# Fitting a minibinder to a charged loop on acylphosphatase

This site on acylphosphatase posed a mixed chemical problem. A loop presented polar backbone groups beside a hydrophobic phenylalanine ring, with arginines and a lysine close by. A binder had to cover the greasy surface while offering the polar groups something in exchange for the water they lost.

Every structure and binding outcome here was computed, and none was measured.

The target: MSPVFCAKFRVSGRVQGVFFRKFTKEAADRLGIKGFVRNEADGTVSGEGQSHSLSSMDDFRHFLEKVGSPNSEILSCDFKMTEKSGDLEYNSFDIIR

The starting minibinder, 92 residues long: SILAEIDALLREHAGNPEELARRYYRVVRRRLLEAAMNPNISPAERERIERLAVRALILWYRFGPGRAPARPPEFGPAIYTRFENAMDELDD

Co-folded model of the target and the binder:
């Protein structure tokens, strides 16, 4: 059984009010990443991503660190990835509203 | 009242939606600042002003000058989240 790569992320900058969650979901769906993204009360965007594909997780990390939404300004991204056995814990990538 | 101010703006700028969007945003910014400075404001009044702030962002997005408005401190994260959620529903 292949490993599951699990990431927890938090992005700081001009990331709320610029549709960052929408573009994150679009990127995750394209990459086959499951998990969620939400806006936090402190102005950051956070979430989780899971995949059996390390290359997909690396591309997802690149999106969160360097690309974002067209009107975003990413100042920092805390992206922590671990590895586990078993199945993905999510069946879709969802925006938490 | 904020509703009377908004109503006056709607009448004065009916034919100029970009100017309406700019002035609406300015009124809401001022009212949010006043609310932040008022320790006795009711939750209902604060919610009303915040709903109008979300509407101001929608008007700016639809009719404004094509750039993001300035982000004043009195616009808290909840207003931006509600704005994004409202715009996503319009796209669906």
């Amino acid at each position: 059984m292949s490993p599951v790569f699990c990431a927890k992320f938090r992005v700081s900058g001009r990331v709320q009010g610029v549709f960052f969650r929408k573009f994150t979901k679009e990127a995750a769906d394209r990459l086959g990443i499951k998990g969620f993204v939400r806006n936090e009360a402190d102005g950051t965007v956070s979430g989780e991503g899971q995949s059996h594909s390390l290359s997909s997780m690396d591309d997802f990390r690149h999106f969160l660190e360097k690309v974002g939404s067209p009107n975003s300004e990413i100042l920092s991204c805390d992206f922590k990835m671990t590895e586990k056995s078993g199945d993905l814990e999510y069946n879709s990538f969802d925006i938490i509203r | 009242s904020i509703l009377a101010e908004i109503d006056a703006l709607l009448r004065e700028h009916a034919g100029n939606p970009e100017e309406l969007a700019r002035r609406y945003y300015r009124v809401v910014r001022r009212r949010l600042l006043e609310a932040a400075m008022n320790p006795n404001i009711s939750p209902a009044e604060r919610e009303r002003i915040e709903r109008l702030a979300v509407r101001a962002l929608i008007l700016w997005y639809r009719f404004g000058p094509g750039r993001a408005p300035a982000r004043p401190p009195e616009f808290g994260p909840a207003i931006y989240t509600r704005f994004e959620n409202a715009m996503d529903e319009l796209d669906d």

The binder approached mainly through its fourth helix, where Glu84 met the backbone of target Gly17, Val18 and Phe19. Each step made one edit to the incumbent, the best design so far, and only improvements were carried forward.

## Step 1: Met87Tyr

After Met87Tyr, the binder was predicted to hold the target more loosely than the incumbent did. The methionine, on the fourth helix, had rested against target Phe19, and the variant could not be placed reliably. Perhaps a flexible chain fitted that ring better than a rigid phenol.

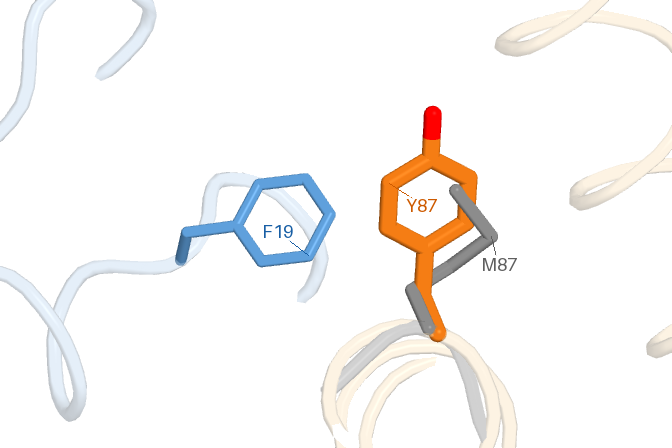
Met87Tyr beside target Phe19, with the old side chain gray, the new one orange and the target's residue blue. Dashes in these pictures mark polar contacts in a single prediction; some don't hold up in repeat predictions, and the text doesn't count them.

## Step 2: Asp88Arg

Asp88Arg likely made a far looser binder than the incumbent. The aspartate, next along the helix, had formed a salt bridge with target Arg97. Reversing the charge left no dependable binding geometry, plausibly through repulsion.

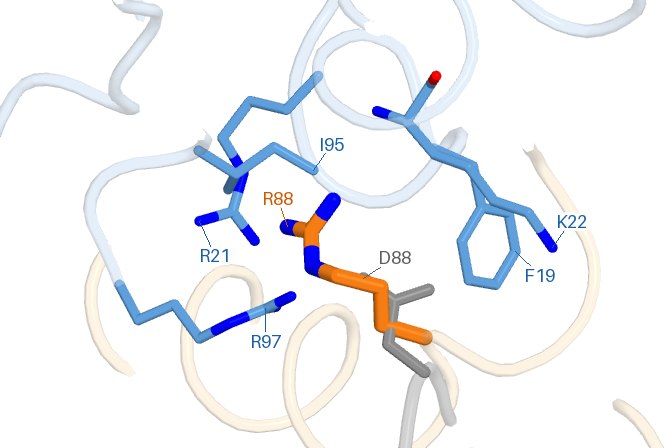
Asp88Arg, overlaid on the earlier pose, near target Phe19, Lys22 and Arg97.

## Step 3: Asp88Tyr

Relative to the incumbent, Asp88Tyr strengthened the predicted association, and it was kept. Tyrosine gave up the salt bridge but lay against target Phe19, Lys22, Ile95 and Arg97, and hydrogen-bonded to the Lys22 backbone. Binder Tyr61, on the third helix, also gained contact with Phe19. Broad, uncharged packing apparently outweighed the ion pair.

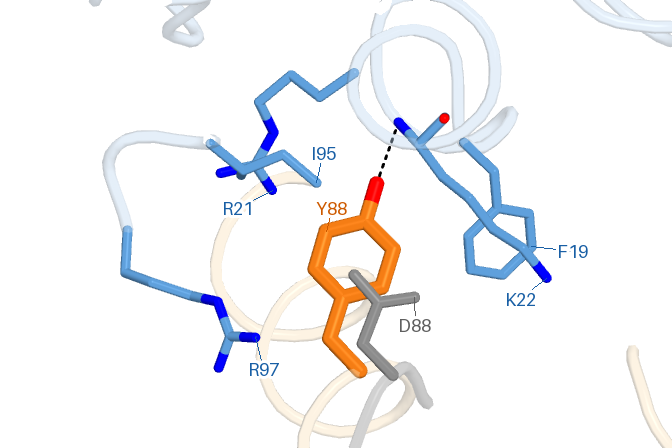
Asp88Tyr among target Phe19, Lys22, Ile95 and Arg97.

## Step 4: Thr81Asp

After Thr81Asp, the modelled grip was far looser than the incumbent's. The threonine had hydrogen-bonded from the fourth helix to target Asn39, whereas the variant's placement was uncertain. A carboxylate may have been a poor substitute for a neutral hydroxyl.

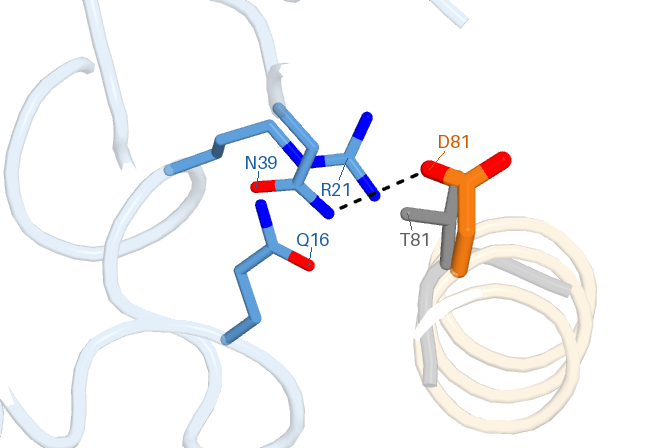
Thr81Asp near target Gln16, Arg21 and Asn39.

## Step 5: Phe83Leu

Phe83Leu likely produced a much looser binder. The ring had reached from the fourth helix to cover target Gly17 and Phe19, and with leucine no convincing complex emerged. Glycine leaves backbone exposed, which a flat ring probably covered better than a branched chain.

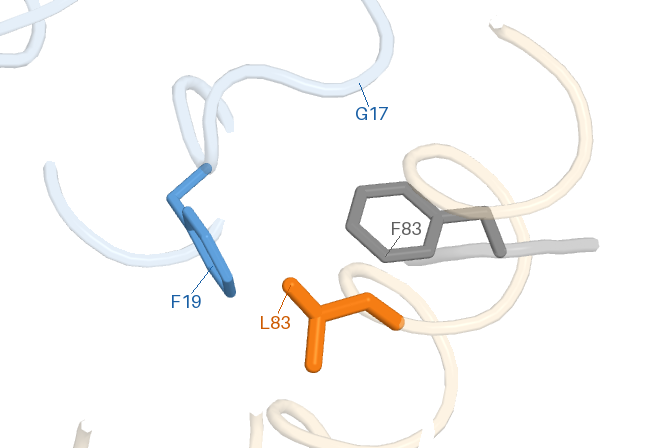
Phe83Leu beside target Gly17 and Phe19.

## Step 6: Thr81Gln

Thr81Gln greatly weakened the computed association. Glutamine can form hydrogen bonds, but no trustworthy arrangement replaced the one linking threonine to target Asn39. Its longer chain may have overshot that partner.

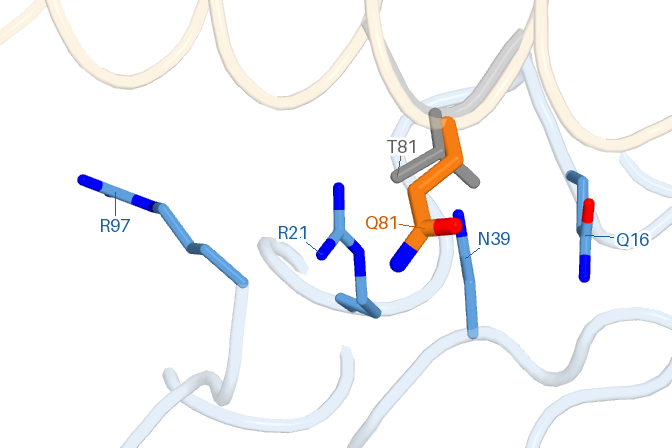
Thr81Gln near target Gln16, Arg21, Asn39 and Arg97.

## Step 7: Phe83Met

After Phe83Met, the binder was expected to hold on far more loosely. Methionine still touched target Gly17 and Phe19, and binder Tyr61 gained a hydrogen bond to the Gly17 backbone, so the contacts did not explain the loss. As with leucine, the missing ring was a plausible cause.

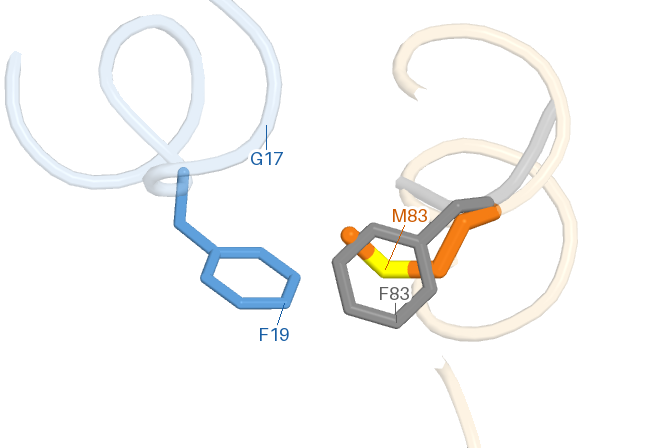
Phe83Met beside target Gly17 and Phe19.

## Step 8: Thr81Ser

Thr81Ser likely made the binder far looser, although serine kept the hydrogen bond to target Asn39. Binder Glu84 gained contact with target Gln16 but lost its bond to the Val18 backbone and its packing against Phe19. Threonine's methyl group may therefore have helped seat the helix.

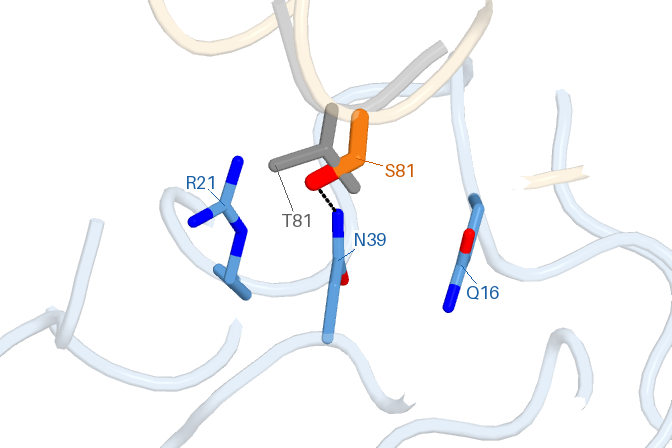
Thr81Ser near target Gln16, Arg21 and Asn39.

## Step 9: Glu84Gly

Glu84Gly sharply weakened the predicted association. The glutamate had hydrogen-bonded to the backbone of target Gly17, Val18 and Phe19 and to Asn39, while forming a salt bridge with Arg21. Glycine gave no reliable complex, presumably because it removed that anchor, and perhaps because it also destabilized the helix.

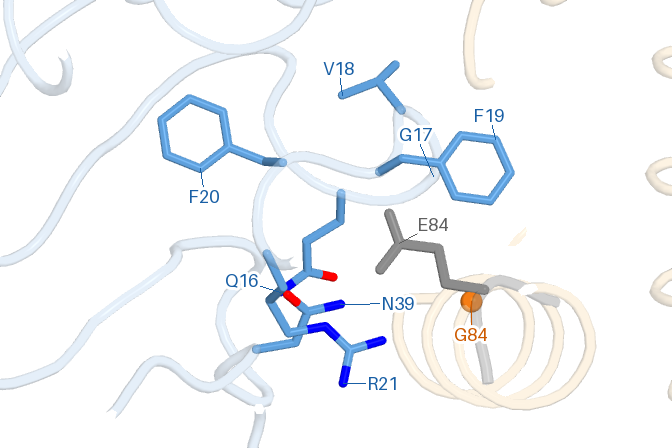
Glu84Gly, overlaid on the earlier pose, with target Gly17, Val18, Phe19, Arg21 and Asn39.

## Step 10: Asp92Trp

After Asp92Trp, the modelled hold was about as tight as the incumbent's, and the edit was not kept. The terminal aspartate had only grazed target Arg97. Tryptophan reached target Phe19, and binder Glu89 paired with Arg97, but contacts near a potentially mobile chain end may have been worth little.

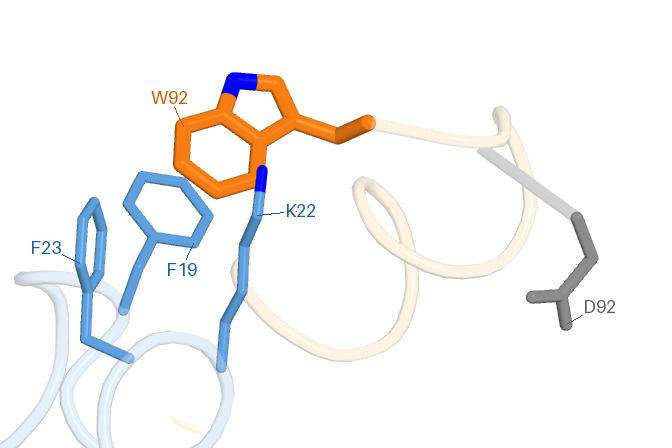
Asp92Trp near target Phe19, Lys22 and Phe23, with the old binder overlaid on the new pose.

## Step 11: Arg67Pro

Arg67Pro likely gave a looser binder. This loop arginine had sat near the similarly charged target Arg14, while proline made no consistent target contact. Relieving repulsion would not explain a loss, but proline might have distorted the loop.

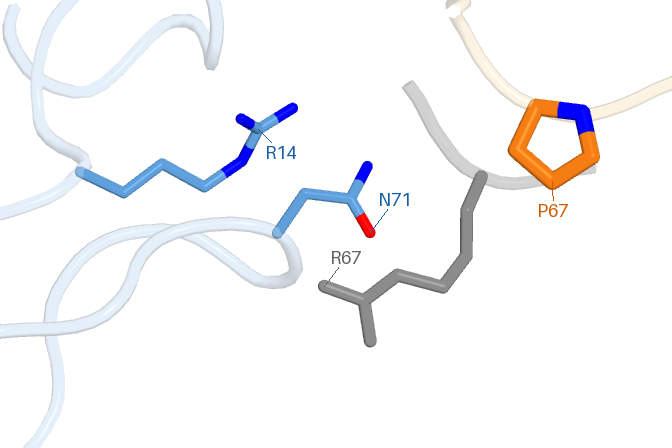
Arg67Pro near target Arg14 and Asn71.

## Step 12: Thr81Ile

Thr81Ile severely weakened the computed association and left the docking uncertain. Isoleucine kept threonine's branching but lacked the hydroxyl for target Asn39. Together with the earlier edits, this suggested that both shape and hydrogen bonding mattered here.

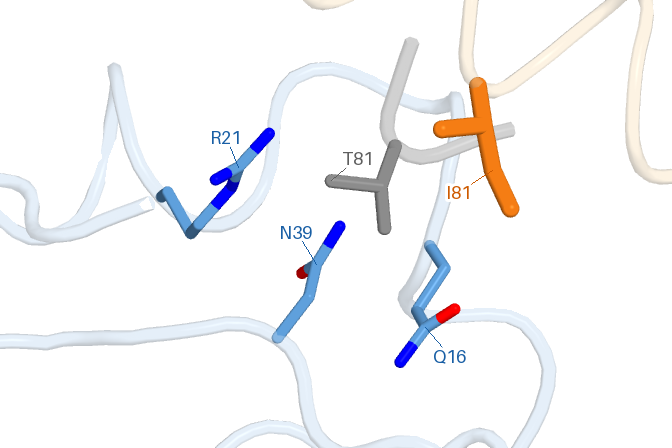
Thr81Ile near target Gln16, Arg21 and Asn39.

## Step 13: Pro77Ile

After Pro77Ile, the predicted hold was far looser. Proline, early in the fourth helix, had nestled against target Ala41 and Gly43, and the variant found no well-defined fit. That close approach may have depended on proline's compact, rigid ring.

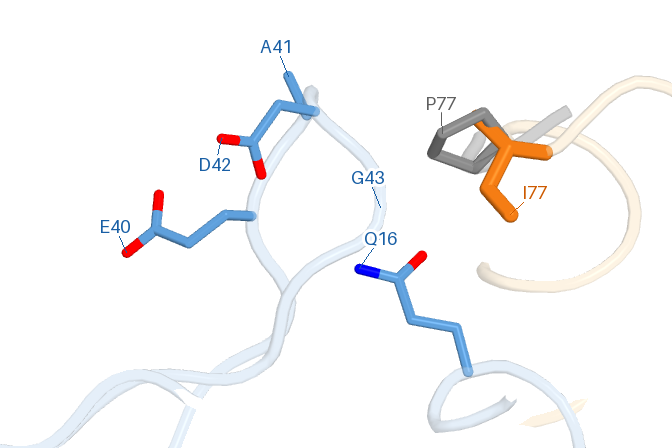
Pro77Ile near target Glu40, Ala41 and Gly43.

## Step 14: Asn85Asp

Asn85Asp likely made a much looser binder. At this fourth-helix position, a hydrogen bond to target Arg21 became a salt bridge and contact with target Arg97 persisted. Binder Glu89 also paired with Arg97. These contacts did not account for the loss, though another charge beside binder Glu84 may have been costly.

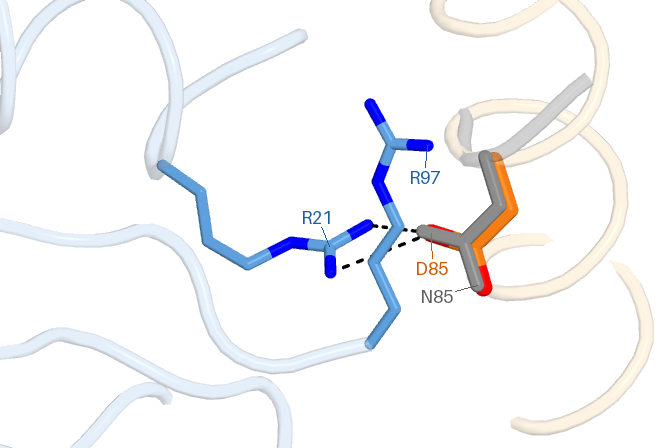
Asn85Asp beside target Arg21 and Arg97.

## Step 15: Arg71Leu

Relative to the incumbent, Arg71Leu greatly strengthened the predicted association, and it was carried forward. The loop arginine had hydrogen-bonded to the backbone of target Gln16 but also pressed against the positive Arg14. Leucine made no lasting target contact, while binder Arg67 now lay along Arg14 and formed a salt bridge with target Glu73. The gain plausibly came from reduced repulsion and this rearrangement.

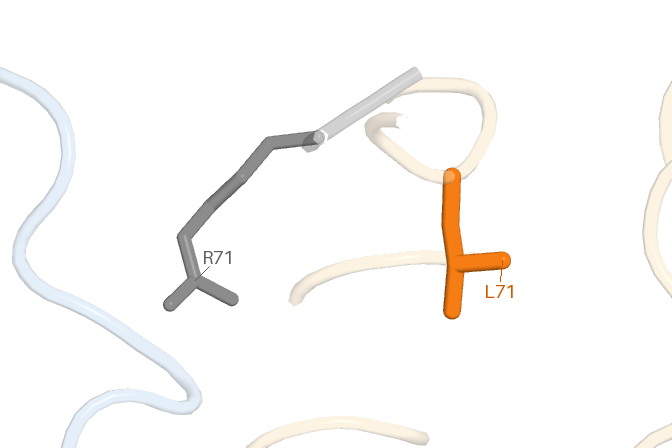
Arg71Leu, with the old binder overlaid on the new pose and no target residue near enough to draw.

## Step 16: Glu84Trp

After Glu84Trp, the binder was expected to hold far more loosely than the new incumbent. No credible placement emerged, probably because a bulky indole could not reproduce the carboxylate's bonds to the target loop, Arg21 and Asn39.

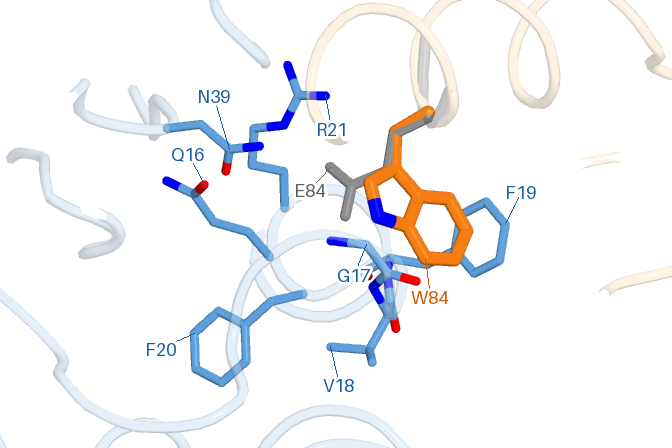
Glu84Trp, overlaid on the earlier pose, with target Gly17, Val18, Phe19, Arg21 and Asn39.

## Step 17: Asn85Asp

Asn85Asp, now alongside binder Leu71, again likely made the binder far looser. It once more traded the hydrogen bond to target Arg21 for a salt bridge and still touched Arg97. The contacts offered no explanation, but dehydrating the new charge might have cost more than pairing it returned.

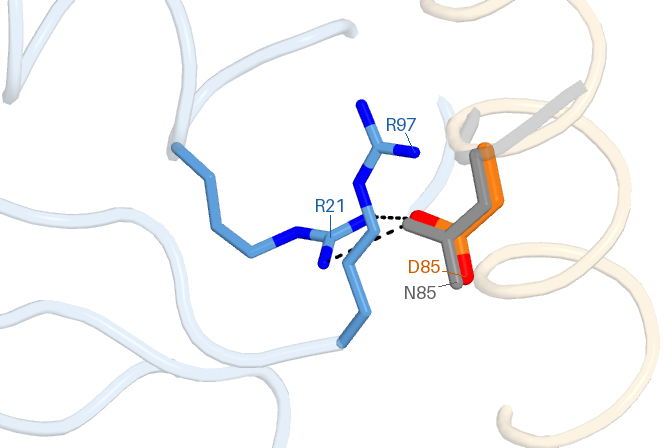
Asn85Asp with target Arg21 and Arg97.

## Step 18: Glu84Tyr

Glu84Tyr greatly weakened the modelled association, leaving the binder's position unresolved. A neutral phenol apparently could not replace glutamate's network with the target backbone, Arg21 and Asn39.

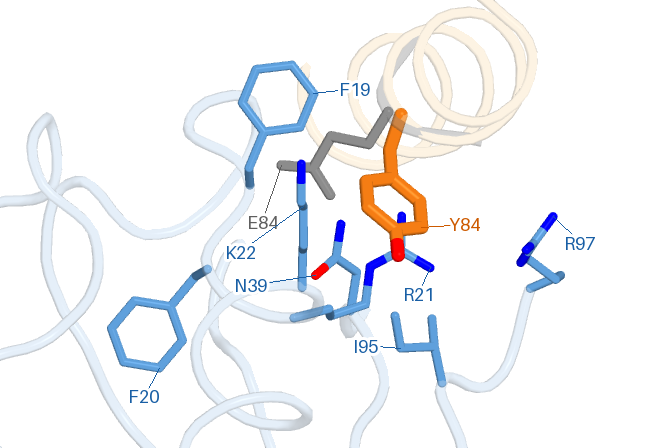
Glu84Tyr, overlaid on the earlier pose, near target Phe19, Arg21 and Asn39.

## Step 19: Arg67Lys

After Arg67Lys, the predicted hold was about as tight as before, so the incumbent stayed. Like arginine, lysine lay against the positive target Arg14 and formed a salt bridge with Glu73. Either long, basic side chain seemed to serve.

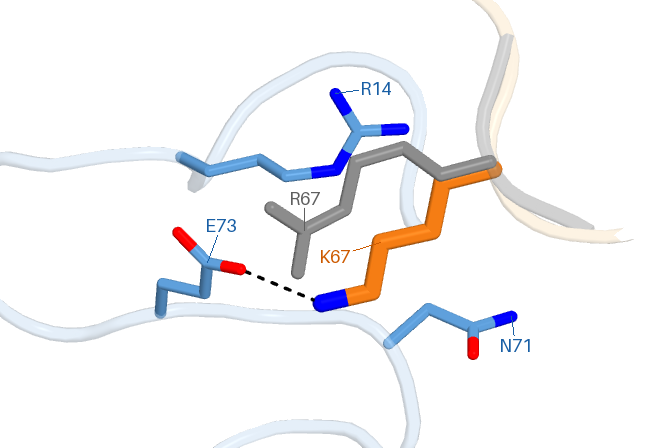
Arg67Lys near target Arg14, Asn71 and Glu73.

## Asp88Tyr with Arg71Leu

The best design carried Asp88Tyr and Arg71Leu. It had a confidently modelled interface and was predicted to bind far more tightly than the starting design.

Its sequence: SILAEIDALLREHAGNPEELARRYYRVVRRRLLEAAMNPNISPAERERIERLAVRALILWYRFGPGRAPALPPEFGPAIYTRFENAMYELDD

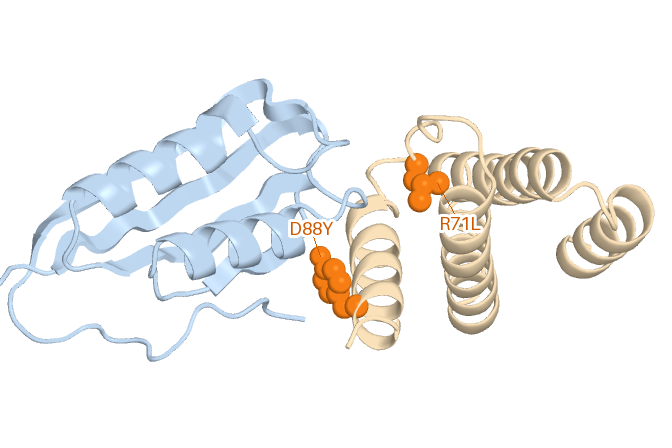
The final complex, with the target pale blue, the binder pale orange, and the Asp88Tyr and Arg71Leu side chains as orange spheres.

The predictions favored a helix that delivered a carboxylate, binder Glu84, to the backbone of target Gly17 through Phe19 and to Arg21 and Asn39. Beside it they preferred neutral polar residues: binder Thr81, with both hydroxyl and methyl, facing target Asn39, and binder Asn85 facing target Arg21.

Around target Phe19, they favored the binder's aromatic Phe83, flexible Met87 and broadly packing Tyr88, with Tyr61 also in contact. At the edges, they preferred compact binder Pro77 against target Ala41, and a long basic residue at binder position 67 within reach of target Glu73.

On the binder, the predictions argued against replacing Glu84, Thr81 or Phe83, adding bulk at 77 or 87, or placing proline at 67. They also disfavored arginine at 71 and 88, near the target's own arginines. Yet aspartate at 85 fared badly too, so even this positive site appeared to reward negative charge only in particular places.